Design review of a minibinder against beta-galactosidase

The target is beta-galactosidase from Armatimonadota, possibly a single domain of it: MDVLSMDHYPIMRADADGRDAYCTNLEVMRTEALRKGIPHWNFFNVMPFGPHSDPTEAQIRWQVYTSIAYGSRGVLYFCYWTPRGDEFPKGGAIITAEGEKTRHYEEARRVNGALKNLGPTIMRLTSVGVRRIAPDATIADALVGTPIRSLTPGDYLLGQFRHADGRKAVLINNYSITYGAWPTVEFGAPIDEVREVCPRTGKEIPVRDDSPDMPGLQLSLDAGAGRLFLIAD

The starting design is a 79-residue minibinder: GKHKIKMSKLQAKILAEILKLFLDDDDIKYEEDGDSATLTFYDDFSDESYEVEPGEDLPDDEFNALISGVLSGSFKLKV

Backbone model:
Amino acid sequence: MDVLSMDHYPIMRADADGRDAYCTNLEVMRTEALRKGIPHWNFFNVMPFGPHSDPTEAQIRWQVYTSIAYGSRGVLYFCYWTPRGDEFPKGGAIITAEGEKTRHYEEARRVNGALKNLGPTIMRLTSVGVRRIAPDATIADALVGTPIRSLTPGDYLLGQFRHADGRKAVLINNYSITYGAWPTVEFGAPIDEVREVCPRTGKEIPVRDDSPDMPGLQLSLDAGAGRLFLIAD
Amino acid sequence: GKHKIKMSKLQAKILAEILKLFLDDDDIKYEEDGDSATLTFYDDFSDESYEVEPGEDLPDDEFNALISGVLSGSFKLKV
């Protein structure tokens, strides 16, 4: 089985922001993988080395959800086992050279736990495109051609997909690695035709409007996290 | 399918802990016996079984390649 793979480490020390370049390379991966009819995935950083800082859990989560937004069929951590070598901090990876768990072990477990639940649905999705929404964007223009009718202005990345059963899918990611977000979203379909893939169970659940007198669904998005919706027709 | 792999006790322990990030605990069986260890695991998305038996250390680059290969099997996104 062929696969398109890259190494890209977007979490940088304090005076650099590698996130936009990560997305640029993931778009190349997305389009090349689709053209070739093969999956793609990438390594990203979970430890400090060279110009790369020691990621927070939000930064690990951001890398994972961003990869998924671009249609990745896997995520790989650089690195699982702390490399032996003077250039690598002792205890920097997920497991030390001696076999001891670091704090990154539990961070990875939590982030990957949600991904395990989303995985069966993600494997039935085919990427259609990705939309970057900057905080200063004209939101109506930014949403043209997406399955989202309205969205509170903010800092987002939208992964757009077709499900094997014909439905549209959208992954709504919080692009911030620092701040949570609470957007209100309206979909292009009636709300009773929208399902969310639950990150705790992996099951499709109805989307409920907790405030029926106000339009849209209010979402809670931790820094770097995303939520996955399936939309009829 | 079924795969057999030989490695040291330390490497088997490390692999087992990494696998717990991606596989269900029920799909992983790790046992120690003195200076040796066995590890079996099953990946139900690829329908592949692995049996890790006692042996010598794999070279570091071979062990890292094994970790990456197992985690990026035929179904690319682990569930």
């Amino acid at each position: 089985m062929d696969v398109l793979s890259m190494d890209h480490y977007p979490i940088m020390r304090a005076d650099a922001d590698g996130r936009d370049a990560y997305c640029t390379n993931l778009e190349v991966m997305r389009t090349e993988a689709l053209r070739k009819g093969i999956p793609h995935w990438n390594f990203f950083n979970v430890m400090p080395f060279g110009p790369h800082s020691d990621p927070t859990e939000a930064q690990i989560r951001w890398q994972v959800y961003t990869s998924i937004a671009y249609g990745s069929r896997g995520v790989l951590y650089f690195c699982y086992w702390t490399p032996r070598g003077d250039e690598f901090p002792k205890g920097g990876a997920i497991i030390t050279a001696e076999g001891e768990k670091t704090r990154h072990y539990e961070e990875a477990r939590r982030v990957n736990g949600a991904l395990k639940n989303l995985g069966p649905t993600i494997m039935r999705l085919t990427s259609v495109g990705v939309r970057r929404i900057a905080p200063d964007a004209t939101i109506a223009d930014a949403l043209v051609g997406t399955p989202i009718r309205s969205l509170t202005p903010g800092d987002y990345l939208l992964g757009q997909f077709r499900h094997a059963d014909g439905r549209k899918a959208v992954l709504i990611n919080n692009y911030s690695i620092t701040y949570g977000a609470w957007p209100t979203v309206e979909f292009g379909a009636p709300i009773d035709e929208v399902r969310e893939v639950c990150p705790r169970t992996g099951k499709e659940i109805p989307v409920r409007d907790d405030s029926p007198d106000m339009p849209g669904l209010q979402l809670s998005l931790d820094a770097g996290a995303g939520r996955l919706f399936l939309i009829a027709d | 399918g079924k795969h057999k792999i030989k490695m040291s006790k330390l490497q088997a322990k490390i692999l087992a802990e990494i696998l717990k990030l991606f596989l269900d605990d029920d799909d992983i069986k790790y046992e120690e016996d003195g200076d040796s260890a066995t590890l079996t695991f099953y990946d139900d998305f690829s329908d592949e079984s692995y049996e890790v038996e006692p042996g010598e250390d794999l070279p570091d680059d071979e062990f890292n390649a094994l970790i990456s290969g197992v985690l990026s099997g035929s179904f690319k996104l682990k569930v």

All structures here are modelled, and every effect on binding is a prediction rather than a measurement.

Relative to the starting design, F22I with S68H makes a better predicted binder. In the binder's first helix, F22 rests against target Y77, Y80 and N112 and makes a backbone hydrogen bond to K116. The smaller I22 keeps only Y80, while binder K20 picks up a backbone bond to K116. In the second helix, H68 packs against target F43, which serine only grazes. That added reach may explain the gain, but neither mutation is tested alone. Both are carried forward.

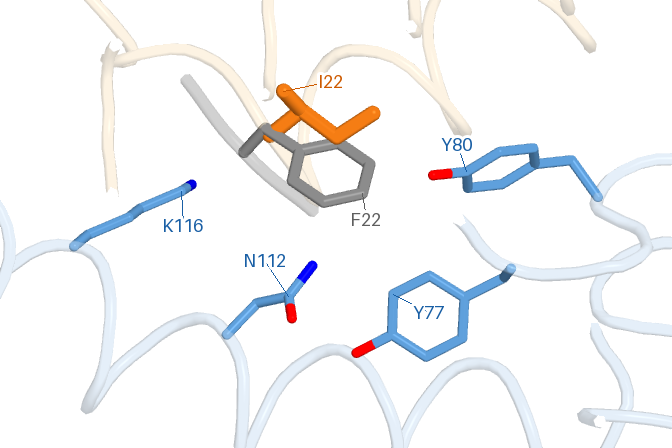
F22I beside target Y77, Y80, N112 and K116, with the old side chain gray, the new one orange and target residues blue. Throughout, dashed lines are the polar contacts of just the one model drawn; a bond that most other predictions lack is treated as absent in the text.

F63Y reduces predicted target engagement compared with the best design so far. Either ring lies against target W81 from the second helix, but with tyrosine, binder I18, I22 and D60 lose their packing with target I95, Y80 and W81, respectively. The added hydroxyl probably fits poorly here and shifts the helices. F63 stays.

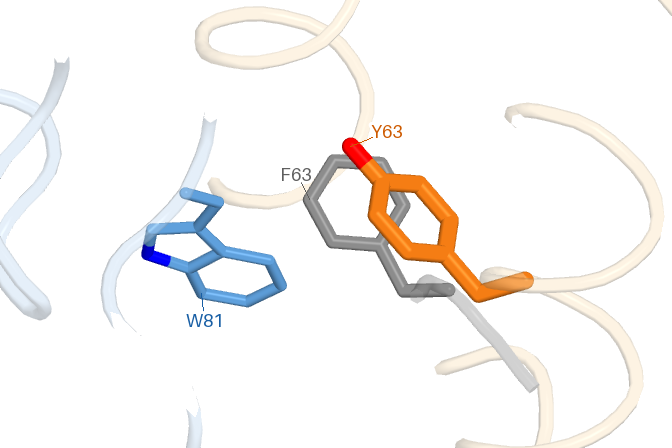
F63Y beside target W81.

For L21F with F45M, the predicted change in binding is a decrease. Binder L21, in the first helix, sits among target I94, Y105, A108 and R109. Phenylalanine also reaches Y77 and Y80 but loses the backbone hydrogen bond to N112. Binder L10 and K13 gain contacts, while E17 loses its salt bridge to target K101, suggesting that the bulkier ring displaces the helix. In a binder loop, M45 gives up the hold of F45 on target M1 and W41, which may also contribute. Neither mutation is kept.

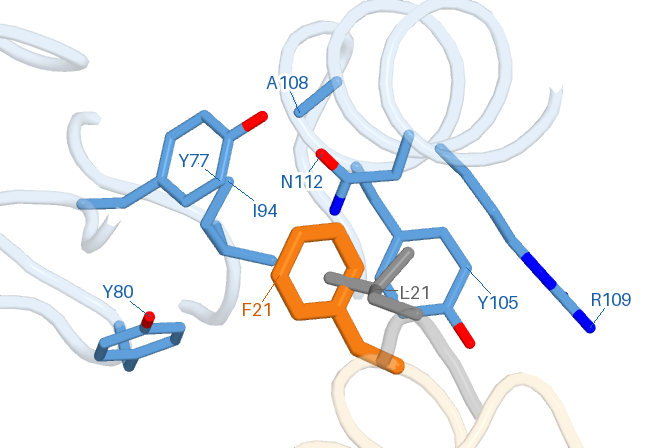
L21F among target Y77, Y80, I94, Y105, A108 and R109.

The I14F and F45L mutations severely compromise predicted affinity. Beforehand, binder I14 in the first helix nestles against target W81, I95 and G99, and binder F45 meets target M1 and W41. The variant cannot be placed reliably on the target, so its contacts offer no explanation. A ring may be too large for position 14, but the mutations cannot be separated, and both are dropped.

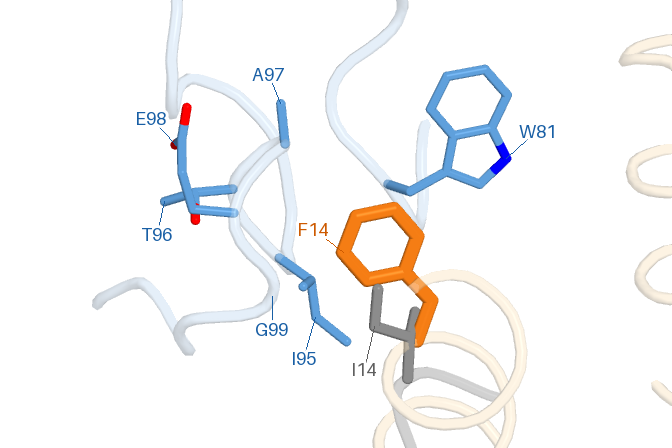
I14F near target W81 and the stretch from I95 to G99.

When L21V and L23M are introduced into the best design so far, modelled binding weakens. The shorter V21 still meets target Y105, A108 and R109 but loses I94 and the backbone bond to N112. In the following loop, M23 loses the backbone bond that L23 makes to target K116, and binder K20 loses its own. New contacts, including a salt bridge from binder D25 to target R109, apparently do not compensate. Valine may underfill the site, and both leucines stay.

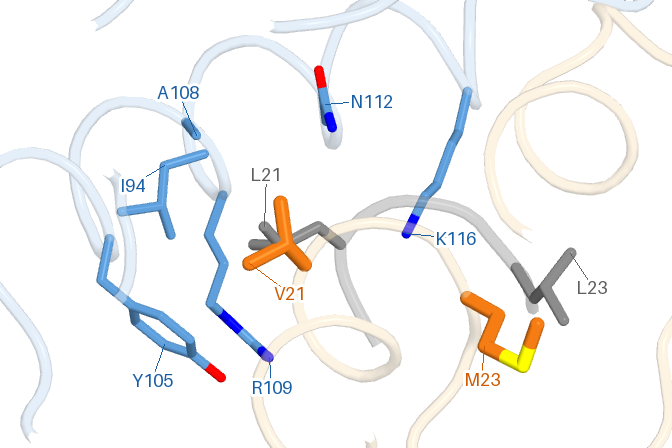
L21V and L23M with target I94, Y105, A108, R109, N112 and K116.

Set against the best design so far, the variant with S72R and V79I is about equal in predicted binding. In the second helix, binder S72 packs against target L76, whereas arginine only brushes L76 and W41. At the binder's C-terminus, position 79 trades target L115 for M123, one hydrophobic partner for another. Neither mutation is adopted.

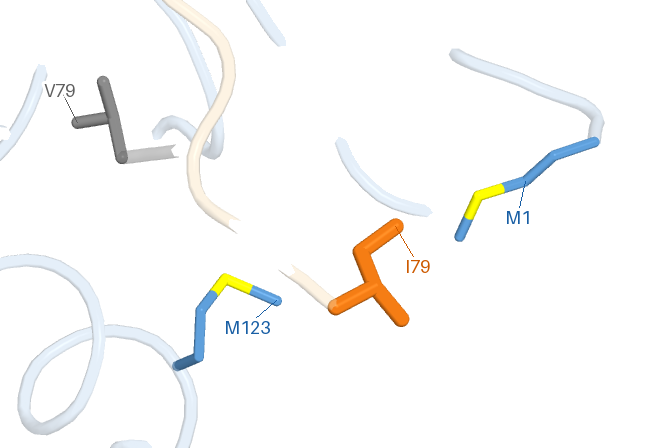
V79I near target M1 and M123, with the old binder laid onto the new pose.

Relative to the best design so far, L23I with K76Y makes a roughly equivalent predicted binder. In the binder's C-terminal loop, Y76 lies against target P39, R73 and M123, where lysine makes little contact. However, binder I23 loses the backbone bond to target K116, and binder I22 comes away from target Y80. Gains and losses may cancel, and the pair is set aside.

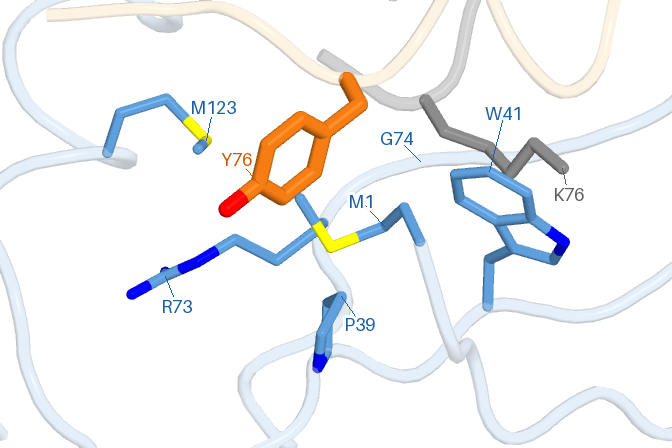
K76Y near target P39, W41, R73 and M123.

With F45Y and K76L, predicted engagement is comparable to that of the best design so far. Binder Y45 holds no stable contact where phenylalanine meets target M1 and W41, while binder L76 settles against target W41 and R73. Binder I22 again loses target Y80. Leucine may partly replace the lost loop packing, or that packing may matter little. Neither mutation is kept.

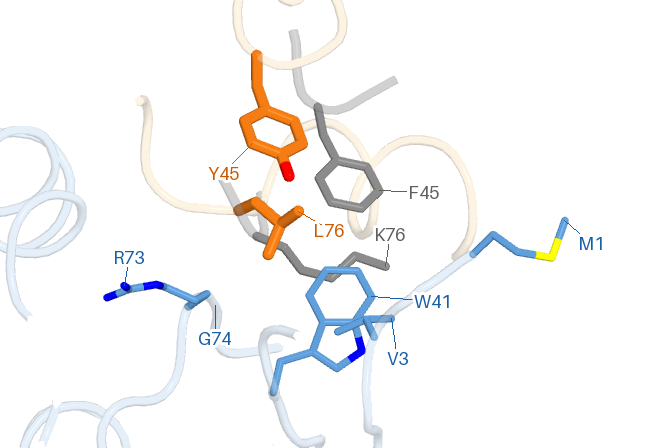
K76L and F45Y near target M1, W41 and R73.

For I22H, the computed change in binding is an increase. Isoleucine touches only target Y80, whereas histidine packs against both Y77 and Y80 and forms a hydrogen bond to Y80. A compact ring with polar nitrogens plausibly suits these tyrosines, which offer both flat surfaces and hydrogen-bonding groups. The gain belongs to this mutation alone, and H22 joins H68 in the best design so far.

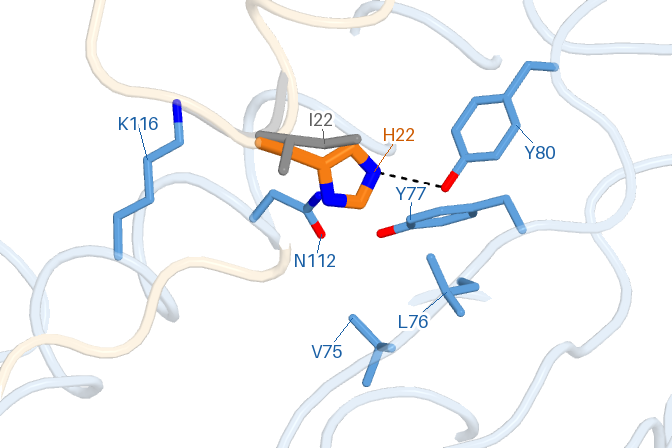
I22H among target Y77, Y80, N112 and K116.

The L77Y and K78M mutations leave predicted affinity about where it is. In the binder's C-terminal loop, L77 rests on target R73, G119 and M123, but tyrosine only skims R73. Binder M78 exchanges the lysine's contact with target P120 for I68, R73, G74, L115, G119 and I122. Methionine seems to take over the largely hydrophobic patch that its neighbour vacates, with no net benefit. The pair is not carried forward.

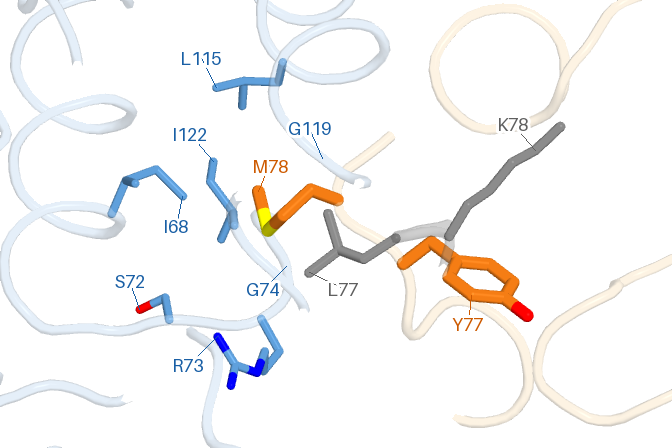
K78M and L77Y near target I68, R73, L115, G119 and I122, with the old binder laid onto the new pose.

When I18M and H68W are introduced, predicted binding is greatly weakened. In the first helix, M18 keeps target Y80 but loses the isoleucine's contact with I95. W68 still meets target F43, yet binder D60 and N64 leave target W81 and binder I67 leaves Y80. The large indole may lever the second helix away, although methionine could share the blame. I18 and H68 stay.

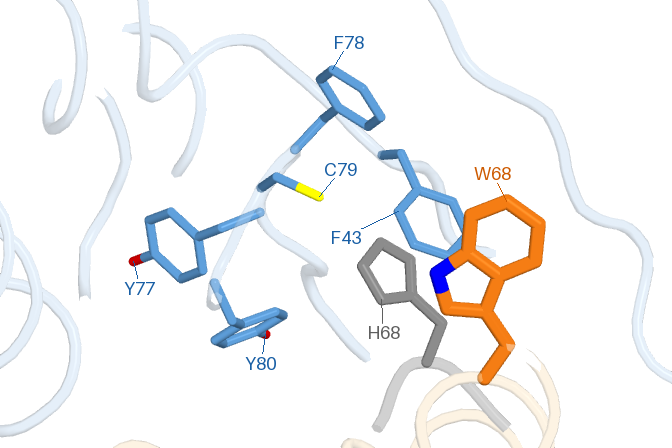
H68W near target F43, Y77 and Y80.

Set against the best design so far, the variant with H22N and F63M is inferior in modelled binding. Binder N22 forms a hydrogen bond to target N112 but abandons Y77 and Y80, suggesting that polarity cannot stand in for the ring. Binder M63 still touches target W81, though neighbouring N64 no longer does. Losing either ring could account for the result, and both mutations are dropped.

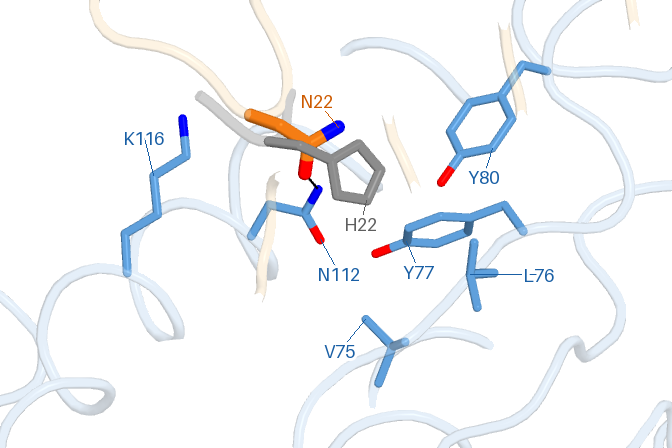
H22N among target Y77, Y80, N112 and K116.

Relative to the best design so far, I67N makes a poorer predicted binder. Isoleucine in the second helix presses against target Y80, while asparagine hardly reaches it, and binder D60 and N64 also lose target W81. A hydrophobic side chain here probably helps seat the whole helix, so I67 stays.

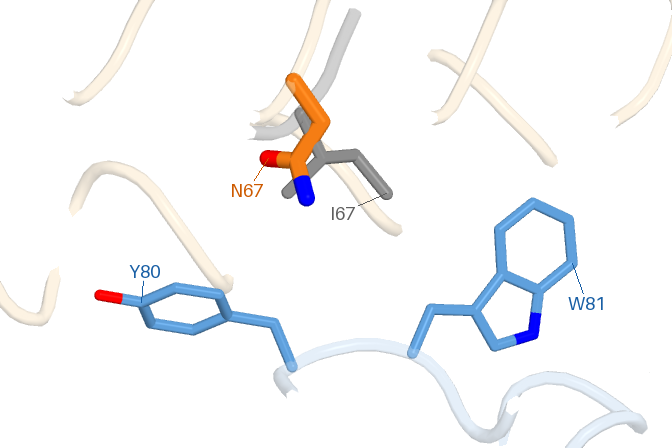
I67N beside target Y80 and W81.

L10F with E17D improves predicted engagement over the best design so far. In the first helix, L10 only grazes target A97, E98 and G99, whereas F10 packs against W81, E98 and G99. The shorter D17 keeps its packing with target K101 and Y105, the salt bridge to K101 and the backbone bond to Y105, but loses the other hydrogen bond to Y105. The new aromatic packing is a plausible source of the gain, though no variant isolates it. Both mutations are carried forward.

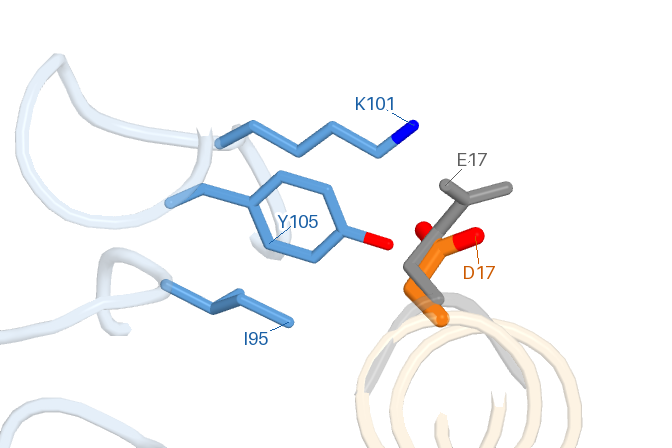
E17D beside target I95, K101 and Y105.

For F75G with K76L, the predicted change in binding is essentially none. Both original loop residues only brush target R73. Afterwards, binder G75 lightly touches target W41 and binder L76 rests against target G74, so the discarded ring seems to contribute little to the interface. Neither mutation is adopted.

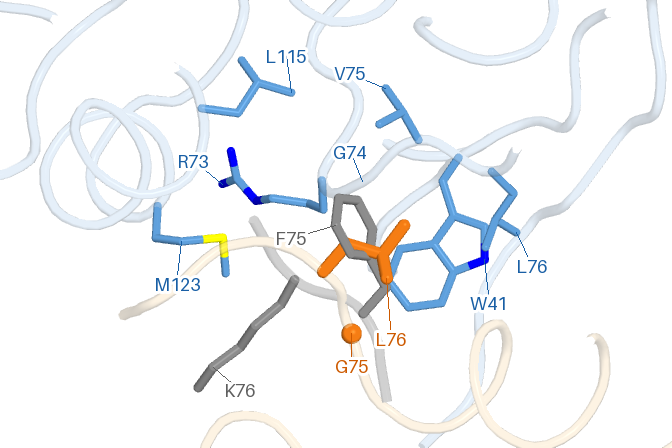
K76L and F75G near target W41, R73 and G74.

The best design overall carries L10F, E17D, F22H and S68H, has a confidently modelled interface, and is predicted to bind far better than the start: GKHKIKMSKFQAKILADILKLHLDDDDIKYEEDGDSATLTFYDDFSDESYEVEPGEDLPDDEFNALIHGVLSGSFKLKV

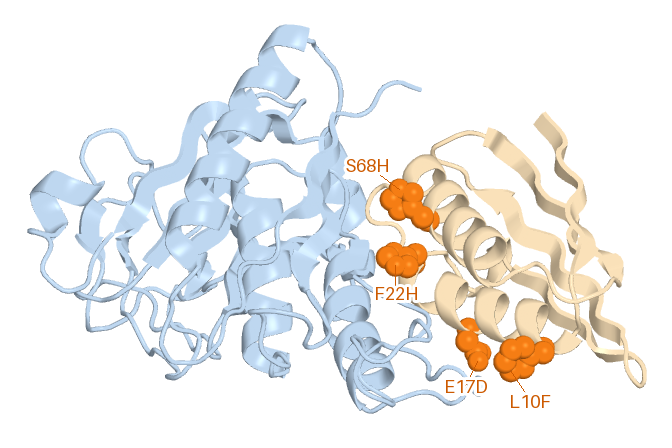
The final complex, with the target pale blue, the binder pale orange and side chains that differ from the start as orange spheres.

The predictions favor two helices seated closely around target Y80 and W81. On the binder's first helix, that means isoleucines at 14 and 18 against target I95, leucine at 21 among target I94, Y105, A108 and R109, and histidine at 22 against target Y77 and Y80. Phenylalanine at 10 and aspartate at 17 are favored as a pair, with the acid bridging to target K101. On the second helix, they favor phenylalanine at 63 against target W81, hydrophobic isoleucine at 67 against Y80 and histidine at 68 against F43. Binder D60, which pairs with target R84, and binder L71, against target Y80, are part of this surface but remain untested.

The clearest things to avoid are a hydroxyl on the ring at binder position 63 and a polar amide at 67. On the evidence of paired mutations only, the predictions also disfavor larger rings at 14 or 68, methionine at 18 or 63, a larger or smaller residue at 21, and asparagine at 22. The binder's C-terminal stretch tolerates varied side chains, but the new contacts tried there bring no predicted gain.